# A helical minibinder on the strands and loops of ribosomal protein uS8

The binder covered a patch of exposed β-strands on its target, small ribosomal subunit protein uS8 from the Parcubacteria group. Nonpolar side chains lay at the center of this patch, with positively charged loops on either side.

Target sequence: MTDPISDLLTRIRNGYRARKPLIVLPHSELKEGILRLLEARRYIGGFEKKGRRIRKFLEVKLHYEDSAPALHGIRRISKPSRRIYLGADDIRPVRQGYGFLIVSTSKGLLSGEEARKGRVGGEVIAEVW

Starting binder, a 74-residue miniprotein: DEDEFFIEMLQFVYEAELSEEIKEELFEYLEKGDFEKALEILEENVDEDSKEKVEELKKKYKEIKKKKKKKKKQ

Here is the predicted structure of the unmutated complex.
Amino acid sequence: MTDPISDLLTRIRNGYRARKPLIVLPHSELKEGILRLLEARRYIGGFEKKGRRIRKFLEVKLHYEDSAPALHGIRRISKPSRRIYLGADDIRPVRQGYGFLIVSTSKGLLSGEEARKGRVGGEVIAEVW
Amino acid sequence: DEDEFFIEMLQFVYEAELSEEIKEELFEYLEKGDFEKALEILEENVDEDSKEKVEELKKKYKEIKKKKKKKKKQ
Repeated sequence: MTDPISDLLTRIRNGYRARKPLIVLPHSELKEGILRLLEARRYIGGFEKKGRRIRKFLEVKLHYEDSAPALHGIRRISKPSRRIYLGADDIRPVRQGYGFLIVSTSKGLLSGEEARKGRVGGEVIAEVW
Repeated sequence: DEDEFFIEMLQFVYEAELSEEIKEELFEYLEKGDFEKALEILEENVDEDSKEKVEELKKKYKEIKKKKKKKKKQ
């Protein structure tokens, strides 16, 4: 029932749509990996794991440039109902180079560019622009 | 349910126009799971524009407690 990847993506998209400075969500290692990729490409301002014991959460700072969201869109590609895999050679730039793919590989979560350069394919998790 | 309510309470506190001291106190109660005390502090301290939201949160908490009692009886 629960899809933590879709939950994360929805919370980020809704947070930007509402122009929030910050959002919070339940912690998971998978979510941390996705957030690291977003932070590295400046789609978010940063994140922290907070809380203690059984009530850990992720605090995500949303990033705006000249009052515009740093992230314009994010879309889940591979879904539990239909998984999408691409080989390294099939991973191509998205949106004419203005976005990136999040790919789950044997080497961990990578951007599409990193996966292609590393000659490793994987499950295409999401598209970000 | 209770985890989602925890997150919703946290988001509200982060966005509320409250002193840092009050926010720190709220965070401590929320991390302990003492939602009743957190809601009491919110009700006493939020501005008038936010009181309707606090009442909505209190209603959601009552529903969560009601569901927990039904499960224990089953």

All structures and binding outcomes described here were estimated by computation, and none was measured.

At the start, the binder's first helix made most of the contacts. Its Phe6, Ile7, Leu10 and Tyr14 packed on a target surface that included Leu22, Val24, Leu25, Pro26 and Phe57, while its Gln11 hydrogen-bonded to the target backbone. Around the rim, binder Glu2, Glu15 and Glu31 formed salt bridges with target Arg55, Lys20 and Arg52, respectively.

A script chose the swaps, and each candidate was compared with the parent, the best design up to that point.

## The first helix and the strand surface

The first candidate, L10F, came out behind in the prediction. Binder Leu10 had packed on target Phe57, whereas the phenylalanine version could not be placed on the target with confidence. A rigid aromatic ring may have been too bulky for this spot, and leucine stayed.

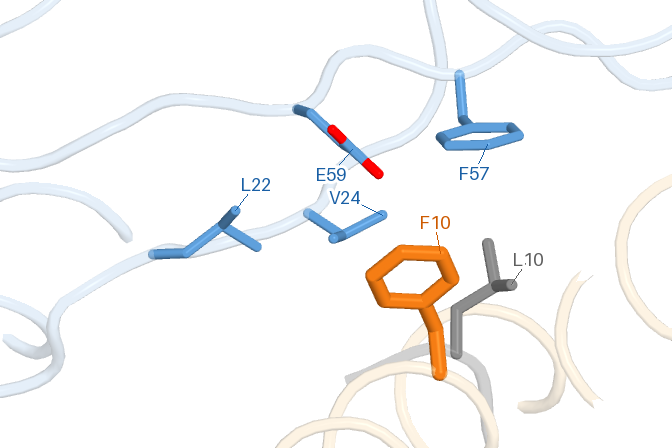
The L10F swap near target Leu22, Val24, Phe57 and Glu59, with the old side chain in gray, the new one in orange and target residues in blue. Only one of the repeated predictions is pictured each time, with dashes for its possible hydrogen bonds; the description keeps to bonds found in a majority of the models.

E15D was predicted to improve binding and became the parent. Like the glutamate before it, binder Asp15 packed on target Lys20 and formed a salt bridge with it. Aspartate is one methylene shorter and may hold its charge in place with less loss of flexibility, although the contacts themselves showed no difference.

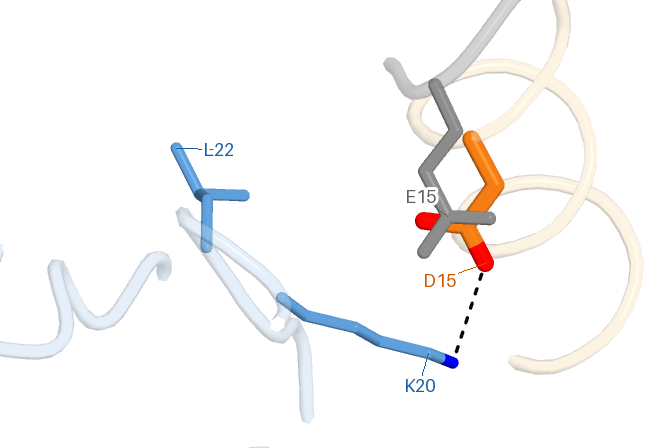
The E15D swap beside target Lys20 and Leu22.

I7Q was predicted to destabilize the complex severely and was discarded. Binder Ile7 had rested on target Val24, Leu25 and Pro26, and with glutamine no reliable binding arrangement emerged. A polar amide probably suited this nonpolar surface poorly, since burial would strip away its hydrogen bonds to water.

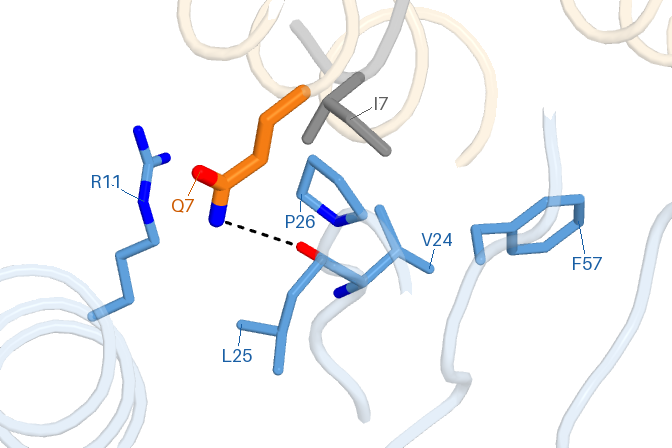
The I7Q swap near target Val24, Leu25 and Pro26.

## The charged rim

The candidate combining D15Q and E31V fell far behind in the prediction and was dropped. In the parent, binder Asp15 paired with target Lys20, while binder Glu31 now only grazed target Gly51, Arg52 and Arg55. The candidate's position on the target was uncertain. Removing acidic groups opposite a basic surface may have been costly, but the two effects could not be separated.

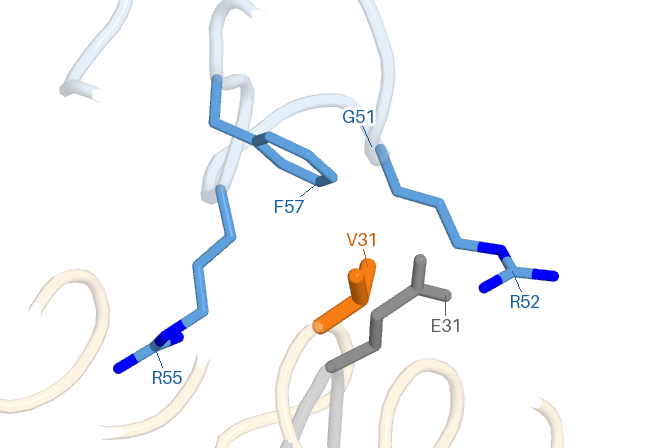
The E31V swap near target Gly51, Arg52, Arg55 and Phe57.

D3S came out ahead in the prediction and was carried forward. Binder Asp3 had formed a salt bridge with target Arg55 in the parent, whereas Ser3 made no lasting contact with the target. The contacts did not explain the gain, but this particular salt bridge appeared dispensable.

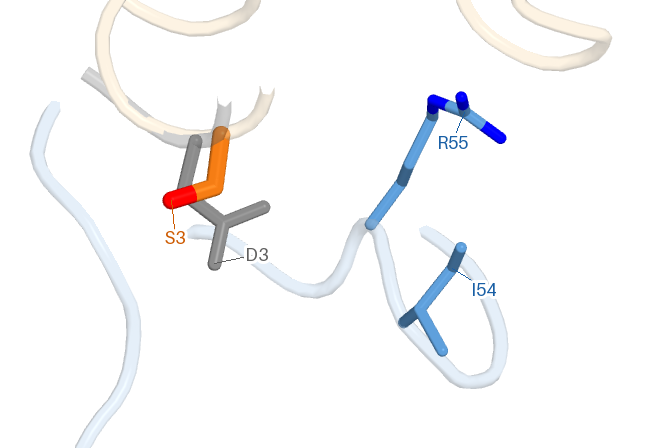
The D3S swap near target Ile54 and Arg55.

Together, E4D and E31L were predicted to stabilize the complex, and both entered the parent. Binder Glu4 had brushed target Arg11, and Asp4 had no steady partner. Binder Leu31 replaced the glutamate's glancing contacts with a backbone hydrogen bond to target Arg55. A leucine side chain cannot form hydrogen bonds, so it may have helped the second helix settle against the loop, though neither swap was tested alone.

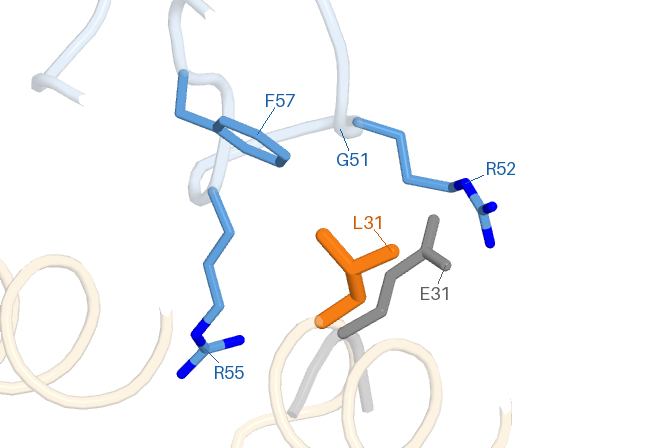
The E31L swap near target Gly51, Arg52, Arg55 and Phe57.

## Around target Val24 and Phe57

F6M was predicted to impair binding, so the parent was retained. Binder Phe6 had packed on both Arg55 and Phe57 of the target, but Met6 reached only Arg55. Binder Leu31 picked up contacts with target Gly51 and Phe57, apparently without making up the loss. A flat ring can lie against an arginine and another aromatic ring at once, which a flexible methionine probably does less well.

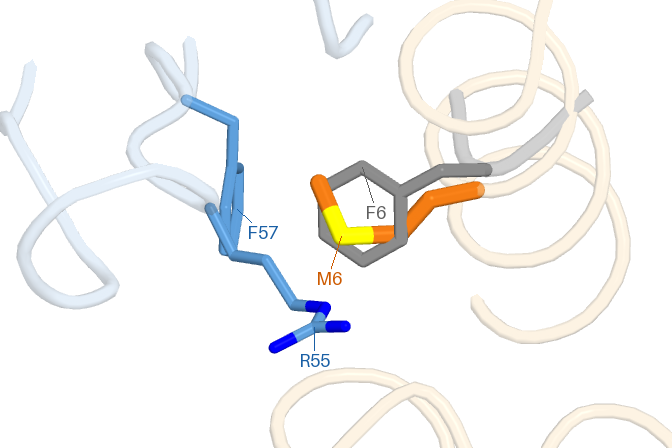
The F6M swap beside target Arg55 and Phe57.

The candidate with L10I and K32Q came out about level in the prediction and was not adopted. Binder Ile10 packed on target Val24 and Phe57, just as Leu10 did in this parent. Binder Lys32 had skimmed target Arg55, and Gln32 skimmed Arg52 and Arg55. Position 10 therefore seemed to tolerate another aliphatic side chain of the same size.

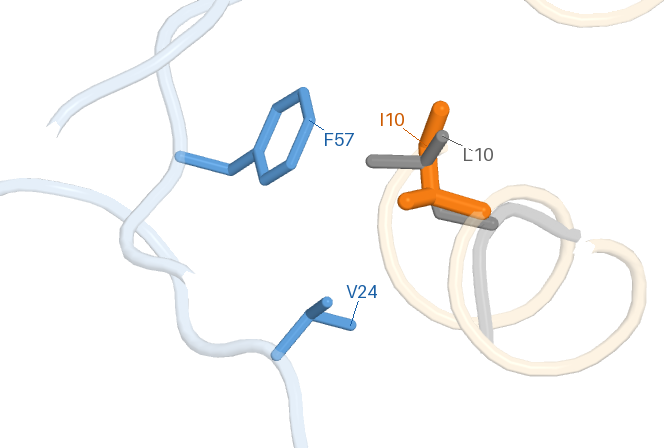
The L10I swap beside target Val24 and Phe57.

Q11S with L31V was predicted to impair binding greatly, and neither was kept. Binder Gln11 had packed on target Val24 and hydrogen-bonded to the backbone of Leu22 and Val24, whereas Ser11 scarcely reached Val24. Binder Val31 kept the backbone hydrogen bond to target Arg55 and packed on Gly51 and Arg52. The contacts pointed to serine being too short to reach the strand's backbone, although valine may have shared the blame.

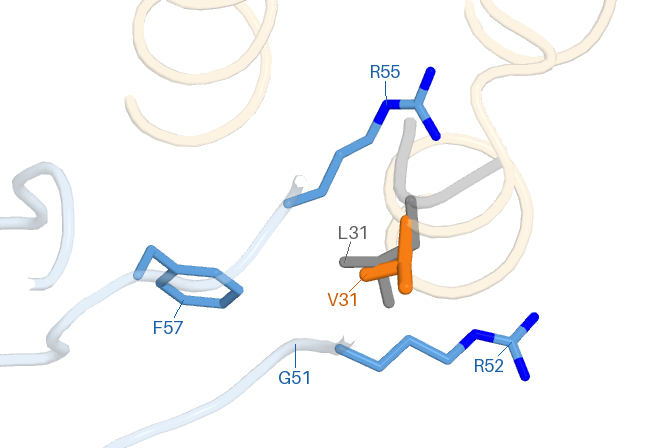
The L31V swap near target Gly51, Arg52, Arg55 and Phe57.

Pairing I7V with L30E gave a candidate that came out behind in the prediction and was set aside. Binder Val7 still packed on target Val24, Leu25 and Pro26, and binder position 30 only grazed target Arg55 with either side chain. The smaller valine may have filled its site less completely, or glutamate may have disturbed the binder's own packing. The contacts did not settle the question.

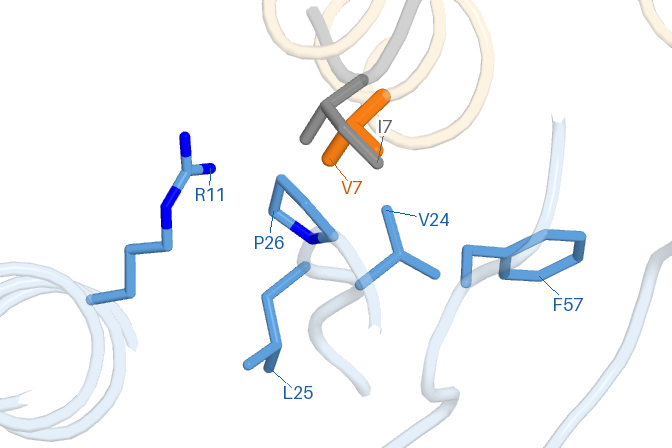
The I7V swap near target Val24, Leu25 and Pro26.

F6M combined with D47S was predicted to destabilize the complex, leaving the parent unchanged. Binder Met6 again kept target Arg55 and lost Phe57, while binder Leu31 gained a contact with Phe57. Position 47, in a binder loop, had no steady target contact before or after. The result resembled that of F6M alone, making the missing ring the likelier cause.

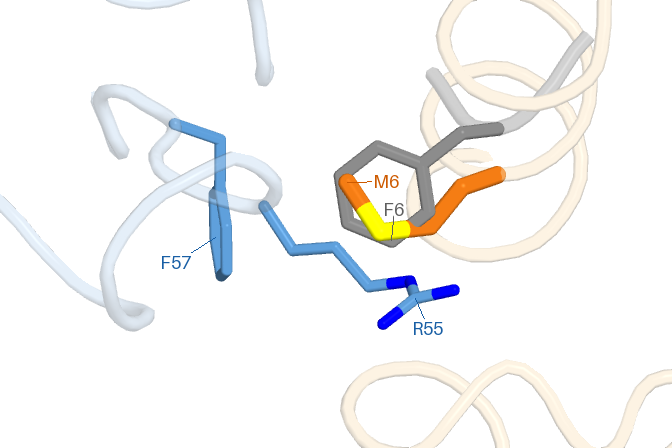
Binder position 6 with the F6M swap, next to target Arg55 and Phe57.

## The Arg52 loop and the strand edge

K32D and K67E together were predicted to improve binding and formed the new parent. Binder Lys32 had lain at the fringe of target Arg55, whereas Asp32 formed a salt bridge with target Arg52. Position 67, in the binder's fourth helix, made no steady target contact in either form. The new ion pair was a plausible source of the gain, but both swaps made the binder more negative, and either could have helped against this basic surface.

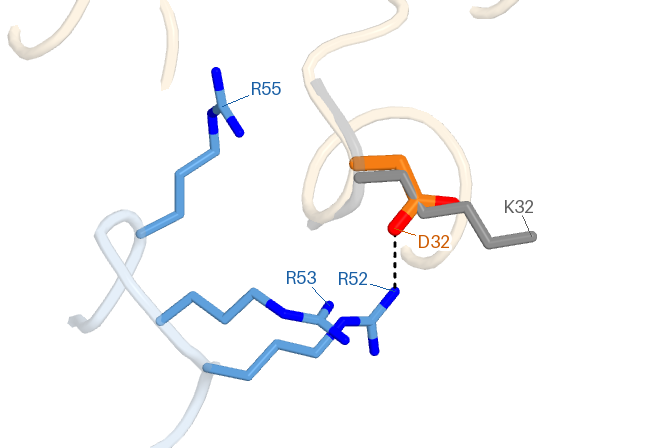
The K32D swap near target Arg52, Arg53 and Arg55.

I7T came out behind in the prediction and was not kept. Binder Thr7 retained target Leu25 and Pro26 but lost Val24. Elsewhere, binder Tyr14 stopped packing on target Phe57 and Glu59, and binder Leu31 lost its backbone hydrogen bond to target Arg55. These wider changes suggested that the smaller, more polar threonine altered how the whole binder sat.

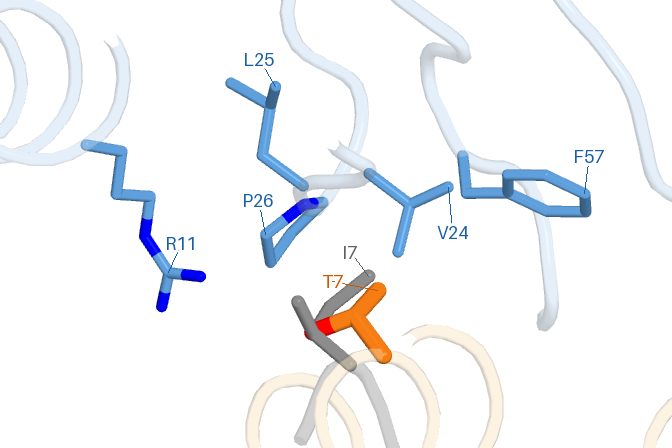
The I7T swap beside target Val24, Leu25 and Pro26.

Q11K was predicted to cause a large loss of binding and was discarded. Binder Gln11 had hydrogen-bonded to the backbone of target Leu22 and Val24 while packing on Ile23 and Val24. Lys11 lost these contacts and brought a positive charge close to target Lys20. A glutamine amide can both donate and accept hydrogen bonds, matching an exposed strand edge, whereas lysine can only donate and probably added repulsion.

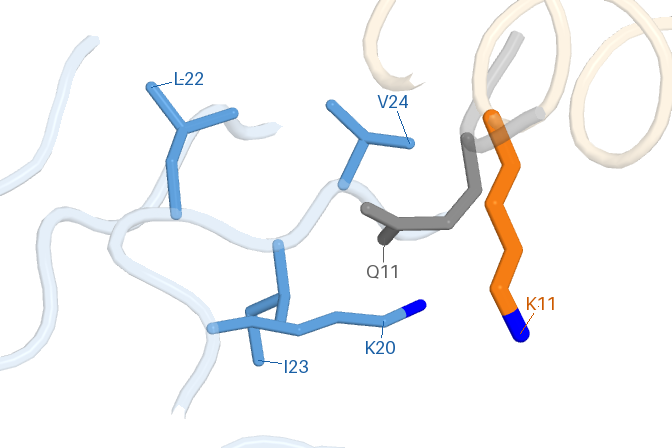
The Q11K swap near target Lys20, Leu22, Ile23 and Val24.

## The binder's helices near and away from the target

The candidate carrying F6M and K60M was predicted to impair binding, and the parent stood. Binder Met6 once more missed target Phe57, which binder Leu31 contacted instead, and binder Glu2 lost its salt bridge with target Arg55. Position 60 had no steady target contact as lysine or methionine. The recurring pattern supported a preference for phenylalanine at position 6.

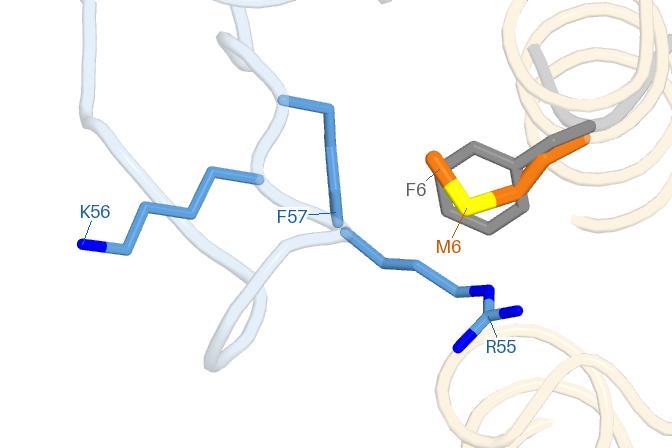
The F6M swap near target Arg55, Lys56 and Phe57.

F27V with K73N came out ahead in the prediction, and both were carried forward. Neither binder position, in the second and fourth helices respectively, made steady contact with the target before or after. Binder Leu31, however, gained packing on target Phe57, this time with binder Phe6 still in place. A smaller residue at position 27 may have let the second helix shift, but that explanation was indirect and neither swap was isolated.

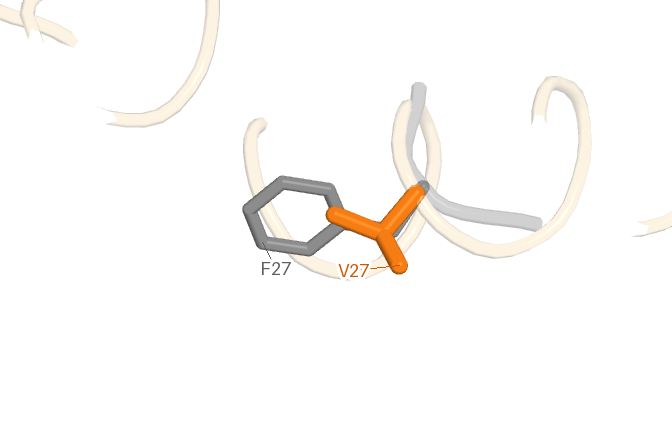
The F27V swap, with no target residue close enough to be drawn.

## The complete interface

That candidate was the best overall. It came out far ahead of the starting design in the prediction, with a confidently modelled interface, and carried D3S, E4D, E15D, F27V, E31L, K32D, K67E and K73N.

Final binder sequence: DESDFFIEMLQFVYDAELSEEIKEELVEYLLDGDFEKALEILEENVDEDSKEKVEELKKKYKEIKKEKKKKKNQ

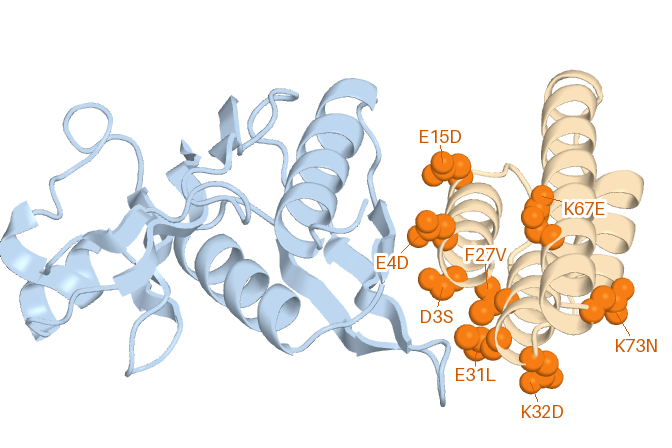
The whole final complex, with the target in pale blue, the binder in pale orange and side chains that differ from the start as orange spheres.

At the center, the predictions favored an aromatic ring at binder position 6 against target Arg55 and Phe57, isoleucine at 7 over Val24, Leu25 and Pro26, and leucine or isoleucine at 10 against Val24 and Phe57. They favored glutamine at 11 for hydrogen bonding to the backbone of target Leu22 and Val24. Binder Tyr14 packed across the strands and hydrogen-bonded to target Glu59, but no alternative was tried there.

At the rim, the favored design placed binder Asp15 against target Lys20, Glu2 against Arg55, and Glu28 and Asp32 against Arg52. Binder Leu31 packed on target Gly51, Arg52 and Phe57 and made a backbone hydrogen bond to Arg55.

The predictions argued against methionine at binder position 6, polar residues at 7, phenylalanine at 10 and lysine at 11. Valine at 7 or 31, serine at 11, glutamine at 15 and glutamate at 30 were also suspect, though each was tested only alongside another swap. Overall, the predictions favored a closely fitted nonpolar core, an amide matched to the strand edge, and acidic side chains facing the target's basic loops.